User: The target is a gamma-glutamylcyclotransferase family protein from Spirochaetia: MHTVFVYGTLKRGFRLHDHMEGARFLAEGVLHGHRMHKITWYPAICADPEYRVYGELFEVDDAILEVLDEVEDRGILYERHLKTVDVLSLNHSGSIEMSEGSGPISEQIQAFVYIYMHPLEDGLIASGRFEK

The starting nanobody is: QVQLVESGGGLVQAGGSLRLSCAASGFTISDLLMYWYRQAPGKEREWVAAINDDGSSTEYADSVKGRFTISRDNAKNTVYLQMNSLKPEDTAVYYCYVRDDGNYWGQGTQVTVSA

This is the structural model for those sequences.
Amino acid sequence: MHTVFVYGTLKRGFRLHDHMEGARFLAEGVLHGHRMHKITWYPAICADPEYRVYGELFEVDDAILEVLDEVEDRGILYERHLKTVDVLSLNHSGSIEMSEGSGPISEQIQAFVYIYMHPLEDGLIASGRFEK
Amino acid sequence: QVQLVESGGGLVQAGGSLRLSCAASGFTISDLLMYWYRQAPGKEREWVAAINDDGSSTEYADSVKGRFTISRDNAKNTVYLQMNSLKPEDTAVYYCYVRDDGNYWGQGTQVTVSA
């Protein structure tokens, strides 16, 4: 099982979300140090310490991960990287849901993220939130 | 049916120029980013250039900056790659690429640069 952070059209209610069939939604999250741009109908992100990206965390098996690599044209348009993502589903009063017999759950999780392979200059989405 | 067809490749001496075309059919490119890639024998396919929907922004791989120019004519549904100051290391099959509802490649056009 793997965790993926999706920030664009793979999110719930978006154009490509059907490719996430069988995935389990975990939480909303924030990926710091990345900047978002609108390509066309889909976004892309790149490293930039002054920005952050908002998205959704999912648990996926190997089969779904292979589908996502195809959808994102891995090695051509996007590369898949392992990144630390802050979990946002906890509120100020928040109780952390804990596994039986485990210590406190981290508010951070390691997740695969699809990062654009080419320069990005136009279409800045400064909020880091891809909206319909 | 979505189709990309490259043309304009050929044999040219080092220092020469070629202009490649990529004609799209079955869809309209005017709202899409368009890309050129190339693949030399025995090597991985590598990105060469990209152009945004109206042509106001272009990006290039370091190896071709200052020598290659990507352009587009949306009325003709076509993307171009002007290749100047060609070097033997530019020898490759050149591919047009686009992402729309799927990922689409042309069949490629051969560019051979002789010493």

How does it sit?

Reply: Structures and binding effects here all come from computational prediction, not measurement. Numbering is sequential along each chain, not by antibody convention.

The binder's Y35, Y37, Y97 and W105 gather around the target's I76 and L77. CDR1 touches the target's I39 and T40, CDR2 meets its P119 to D122 loop, and CDR3 forms salt bridges with its R15 and E72. Each candidate is compared with the parent, the best design so far.

User: Would you expect E59Y to destabilise the complex?

Reply: No, it is likely much more stable. The binder's E59, in CDR2, lies against the target's P119 and E121, close to a like charge. Tyrosine keeps the packing, presumably relieves repulsion, and hydrogen-bonds to the target's D122. This becomes the parent.

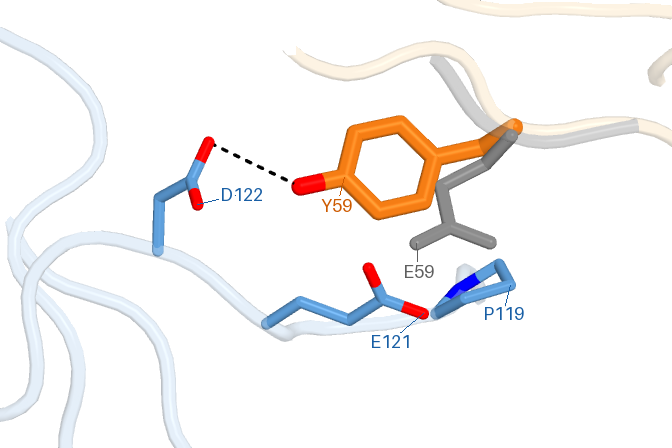
E59Y beside the target's P119, E121 and D122, with the old side chain gray, the new one orange and target residues blue. Only one of the repeated predictions is pictured each time, with dashes for its possible hydrogen bonds; only those that persist from model to model count as bonds in the text.

User: Could L32M with Y35P weaken the interaction?

Reply: Yes, it likely weakens it greatly. Position 32 only grazes the target either way. Y35 rests on the target's L77 and H118 and hydrogen-bonds to Y116, whereas proline makes no lasting contact. That loss may dominate, despite new contacts from the binder's R99 to the target's W41, but neither substitution is isolated.

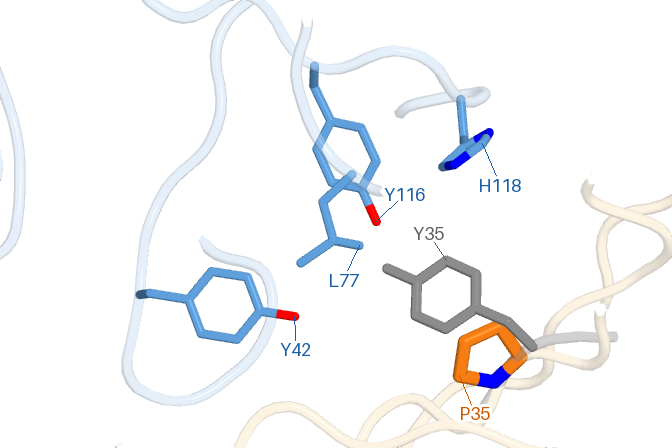
Y35P with the target's L77, Y116 and H118.

User: Would Y59F hurt the binder's grip?

Reply: Yes, predicted binding falls sharply. Phenylalanine still lies against the target's P119 and E121 but loses the hydrogen bond to D122. Only the hydroxyl differs, so it appears to matter greatly.

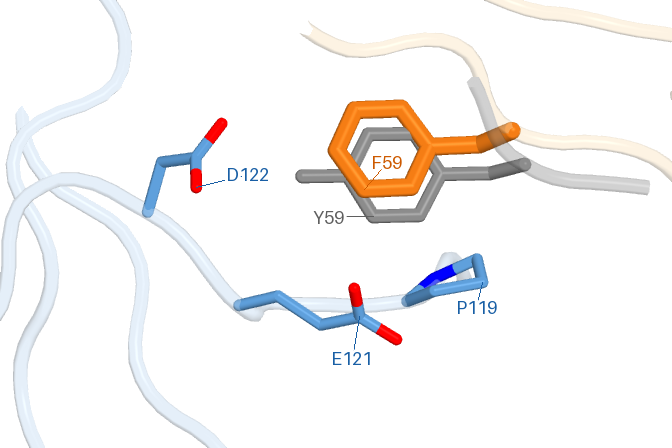
Y59F with the target's P119, E121 and D122.

User: Give me a call on D31S: keep, cut, or indifferent?

Reply: Indifferent; predicted binding is flat. Either residue at this CDR1 position just brushes the target's T40, and added packing of the binder's R99 on the target's W41 brings no evident benefit. The parent stays.

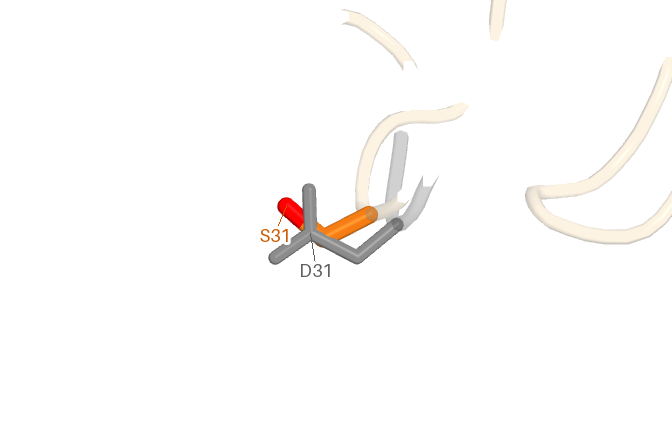
D31S, with no target residue close enough to draw.

User: Is binding gained or reduced with S30D?

Reply: Neither; it is predicted to be about unchanged. Neither serine nor aspartate at this CDR1 position holds a contact with the target, so the parent stays.

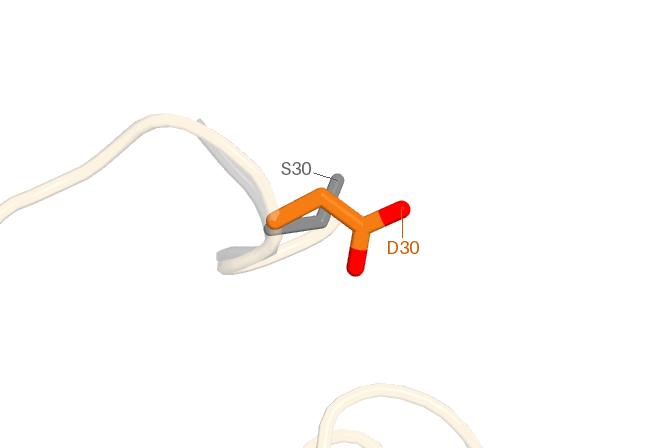
S30D, with no target residue near enough to show.

User: I'm worried D31E with Y35W might wreck binding. Should I be?

Reply: No, the prediction barely moves. E31 still only skims the target's T40. W35 trades packing on the target's H118 for Y116, keeping the L77 contact and the Y116 hydrogen bond. Another aromatic hydrogen-bond donor seems acceptable here, though the parent stays.

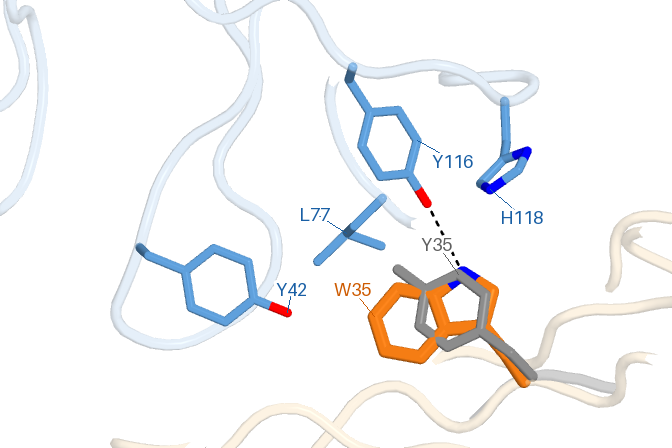
Y35W with the target's L77, Y116 and H118.

User: Would you expect Y59V to destabilise the complex?

Reply: Yes, it is likely much less stable. The variant has no reliable modelled placement, so its contacts are unknown. Valine is short and cannot replace tyrosine's hydrogen bond to the target's D122.

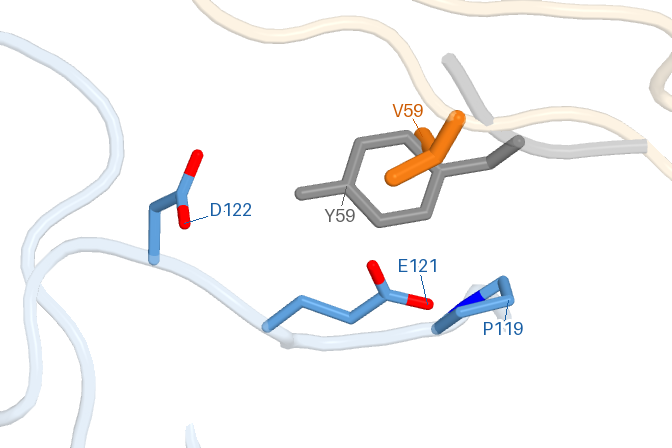
Y59V with the target's P119, E121 and D122.

User: Could Y35L with D101P weaken the interaction?

Reply: Yes, it likely weakens it severely, and the binder's position becomes uncertain. Leucine cannot hydrogen-bond to the target's Y116, and proline cannot supply the salt bridge from CDR3 to its R15. Either or both could be responsible.

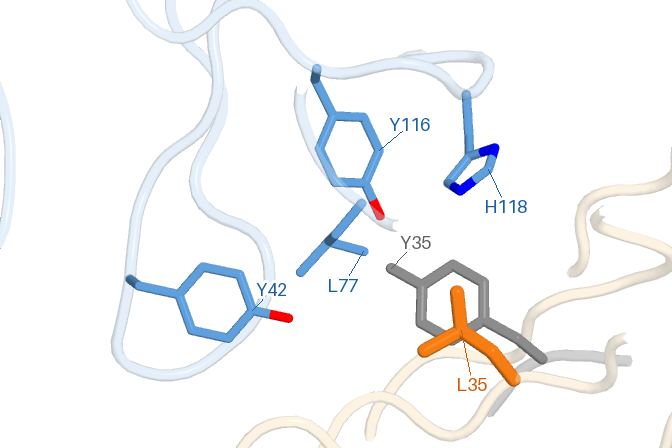
Y35L with the target's L77, Y116 and H118.

User: Would Y97F with D100F hurt the grip?

Reply: Yes, predicted binding is far weaker, with no dependable arrangement to inspect. In the parent's CDR3, Y97 hydrogen-bonds to the target's D73 and nestles against D73, I76 and L77, while D100's backbone bonds to the target's W41. F97 lacks the hydroxyl and F100 adds bulk, but their effects cannot be separated.

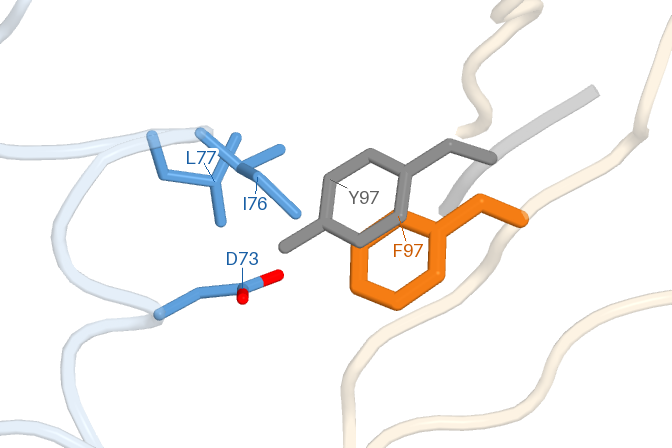
Y97F with the target's D73, I76 and L77.

User: Your call on Y97L: keep, cut, or indifferent?

Reply: Cut; predicted binding worsens greatly, and the docking is unclear. Leucine offers neither a ring for the target's I76 and L77 nor a donor for D73, suggesting that hydrophobicity alone is insufficient.

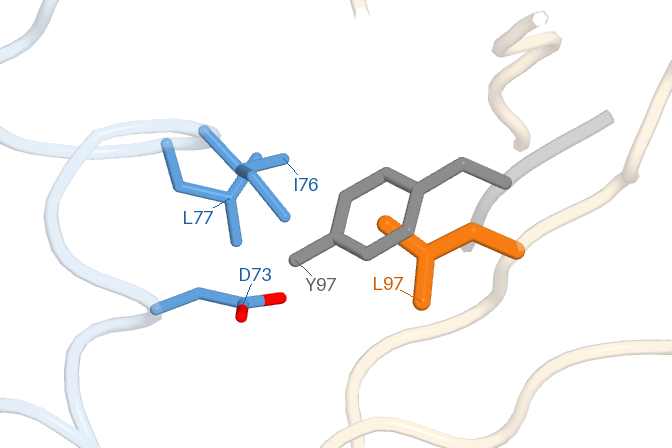
Y97L with the target's D73, I76 and L77.

User: Is binding gained or reduced with N52F and D101N?

Reply: Greatly reduced, in the prediction, with no trustworthy binding geometry. Phenylalanine cannot make N52's hydrogen bond from CDR2 to the target's D122, and N101 lacks the charge that pairs with the target's R15. The blame cannot be assigned to just one.

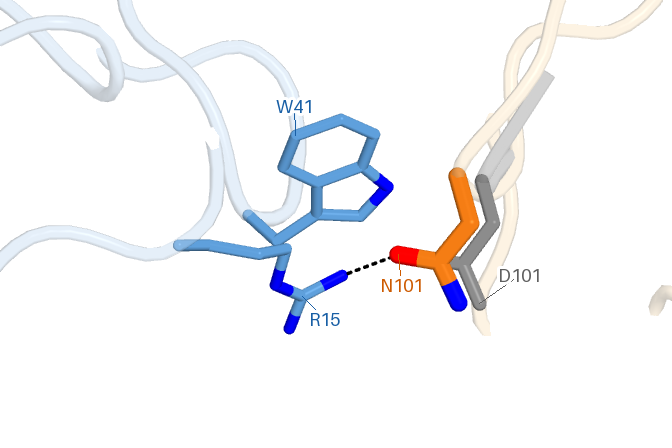
D101N with the target's R15 and W41.

User: Should I worry about Y59D?

Reply: Yes, binding is predicted to be far worse, and the binder finds no clear position. Aspartate removes the ring and its hydroxyl, and probably reintroduces repulsion near the target's acidic E121 and D122.

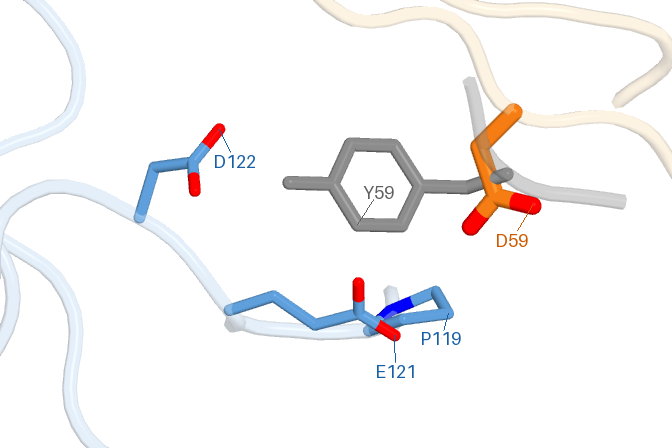
Y59D with the target's P119, E121 and D122.

User: Would you expect D100P to destabilise the complex?

Reply: Yes, it is likely strongly destabilised, leaving the new contacts uncertain. D100's backbone hydrogen-bonds to the target's W41. Proline restricts the backbone and lacks an amide hydrogen, so it may disrupt that bond or reshape CDR3.

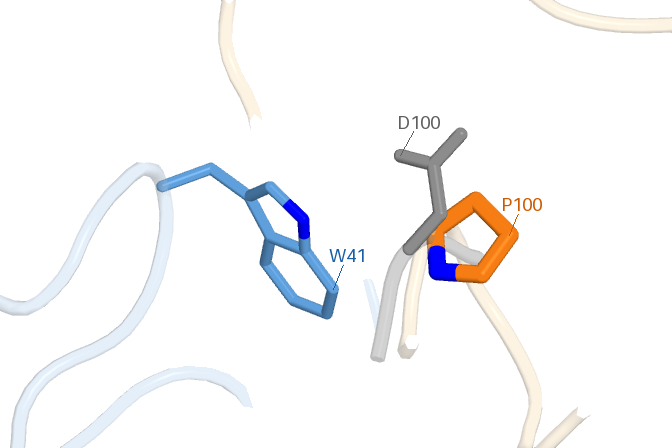
D100P with the target's W41.

User: Could L33M weaken the interaction?

Reply: Unlikely; it is predicted to strengthen it. Both residues at this CDR1 position lean on the target's I39, so the contacts do not explain the gain, though flexible methionine may fit better. This becomes the parent, carrying Y59 and M33.

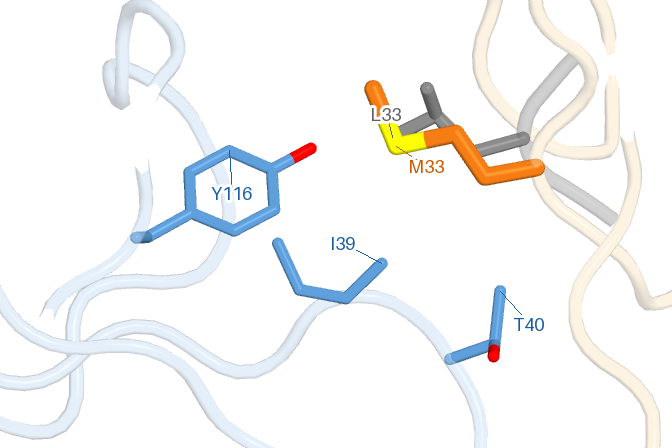
L33M with the target's I39, T40 and Y116.

User: Would Y59W hurt the grip?

Reply: Yes, predicted binding drops steeply. Tryptophan touches the target's P119 and D122 but loses the E121 packing and the D122 hydrogen bond. The site seems to need tyrosine's particular shape and donor position.

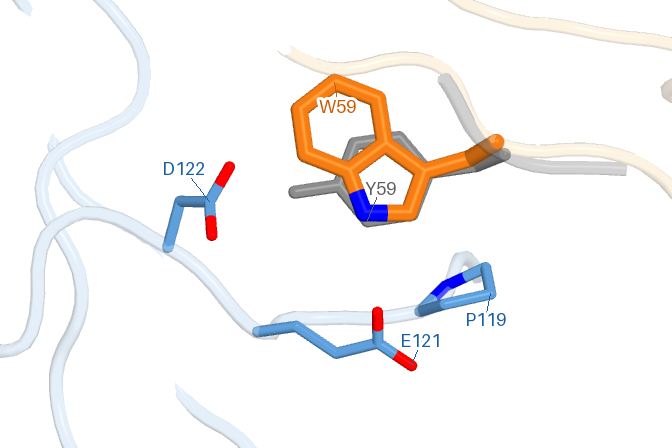
Y59W with the target's P119, E121 and D122.

User: And M33R with S57H: keep, cut, or indifferent?

Reply: Keep; predicted binding improves. R33 retains the contact with the target's I39 and adds a salt bridge to D122. In CDR2, H57 rests against D122, replacing serine's hydrogen bond. The binder's N52 gains packing and a hydrogen bond with D122, and Y59 bonds to the backbone of the target's E121, while the binder's N103 loses a bond to the backbone of the target's V71. Positive charge plausibly suits this acidic loop, but the substitutions share the credit. Both carry forward.

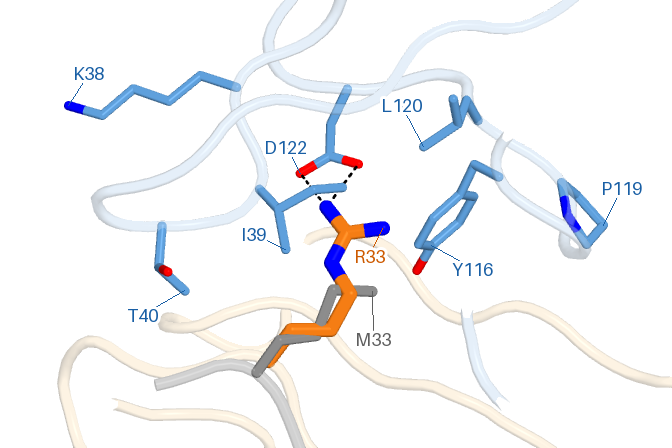
M33R with the target's I39, Y116 and D122.

User: Which design is best overall?

Reply: That candidate, which differs from the start by L33R, S57H and E59Y. Its predicted binding is far better than the start's, and its interface is modelled confidently.

Its sequence is: QVQLVESGGGLVQAGGSLRLSCAASGFTISDLRMYWYRQAPGKEREWVAAINDDGSHTYYADSVKGRFTISRDNAKNTVYLQMNSLKPEDTAVYYCYVRDDGNYWGQGTQVTVSA

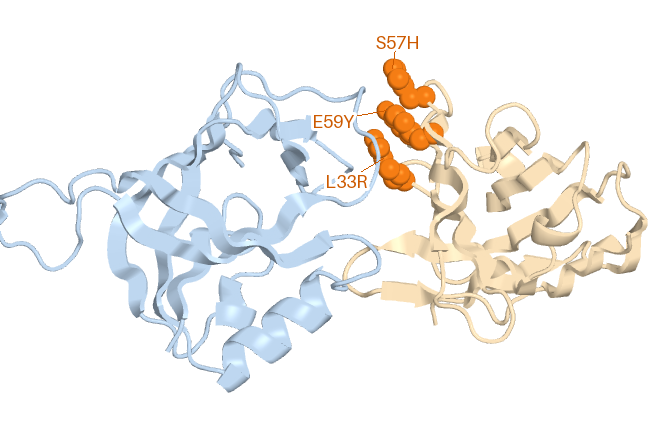
The final complex, with the target pale blue, the binder pale orange and side chains that differ from the start as orange spheres.

User: What does this target want from a binder?

Reply: The predictions favor surrounding the target's D122 with complementary side chains: tyrosine at binder position 59, alongside R33, N52 and H57. Position 33 also needs a nonpolar stretch to lie against the target's I39.

They favor aromatic hydrogen-bond donors around the target's I76 and L77: tyrosine at binder position 97, and tyrosine or tryptophan at 35. The framework's Y37, W47 and W105 and CDR3's R99 and N103 also contact the target, but their importance is untested. Keeping D100 by the target's W41 and D101 by its R15 looks prudent, although D101 changes only in pairs.

They disfavor acidic residues, valine and the other tested aromatics at 59, leucine at 97, and proline at 100 and probably 35. Positions 30 and 31 seem tolerant but offer little.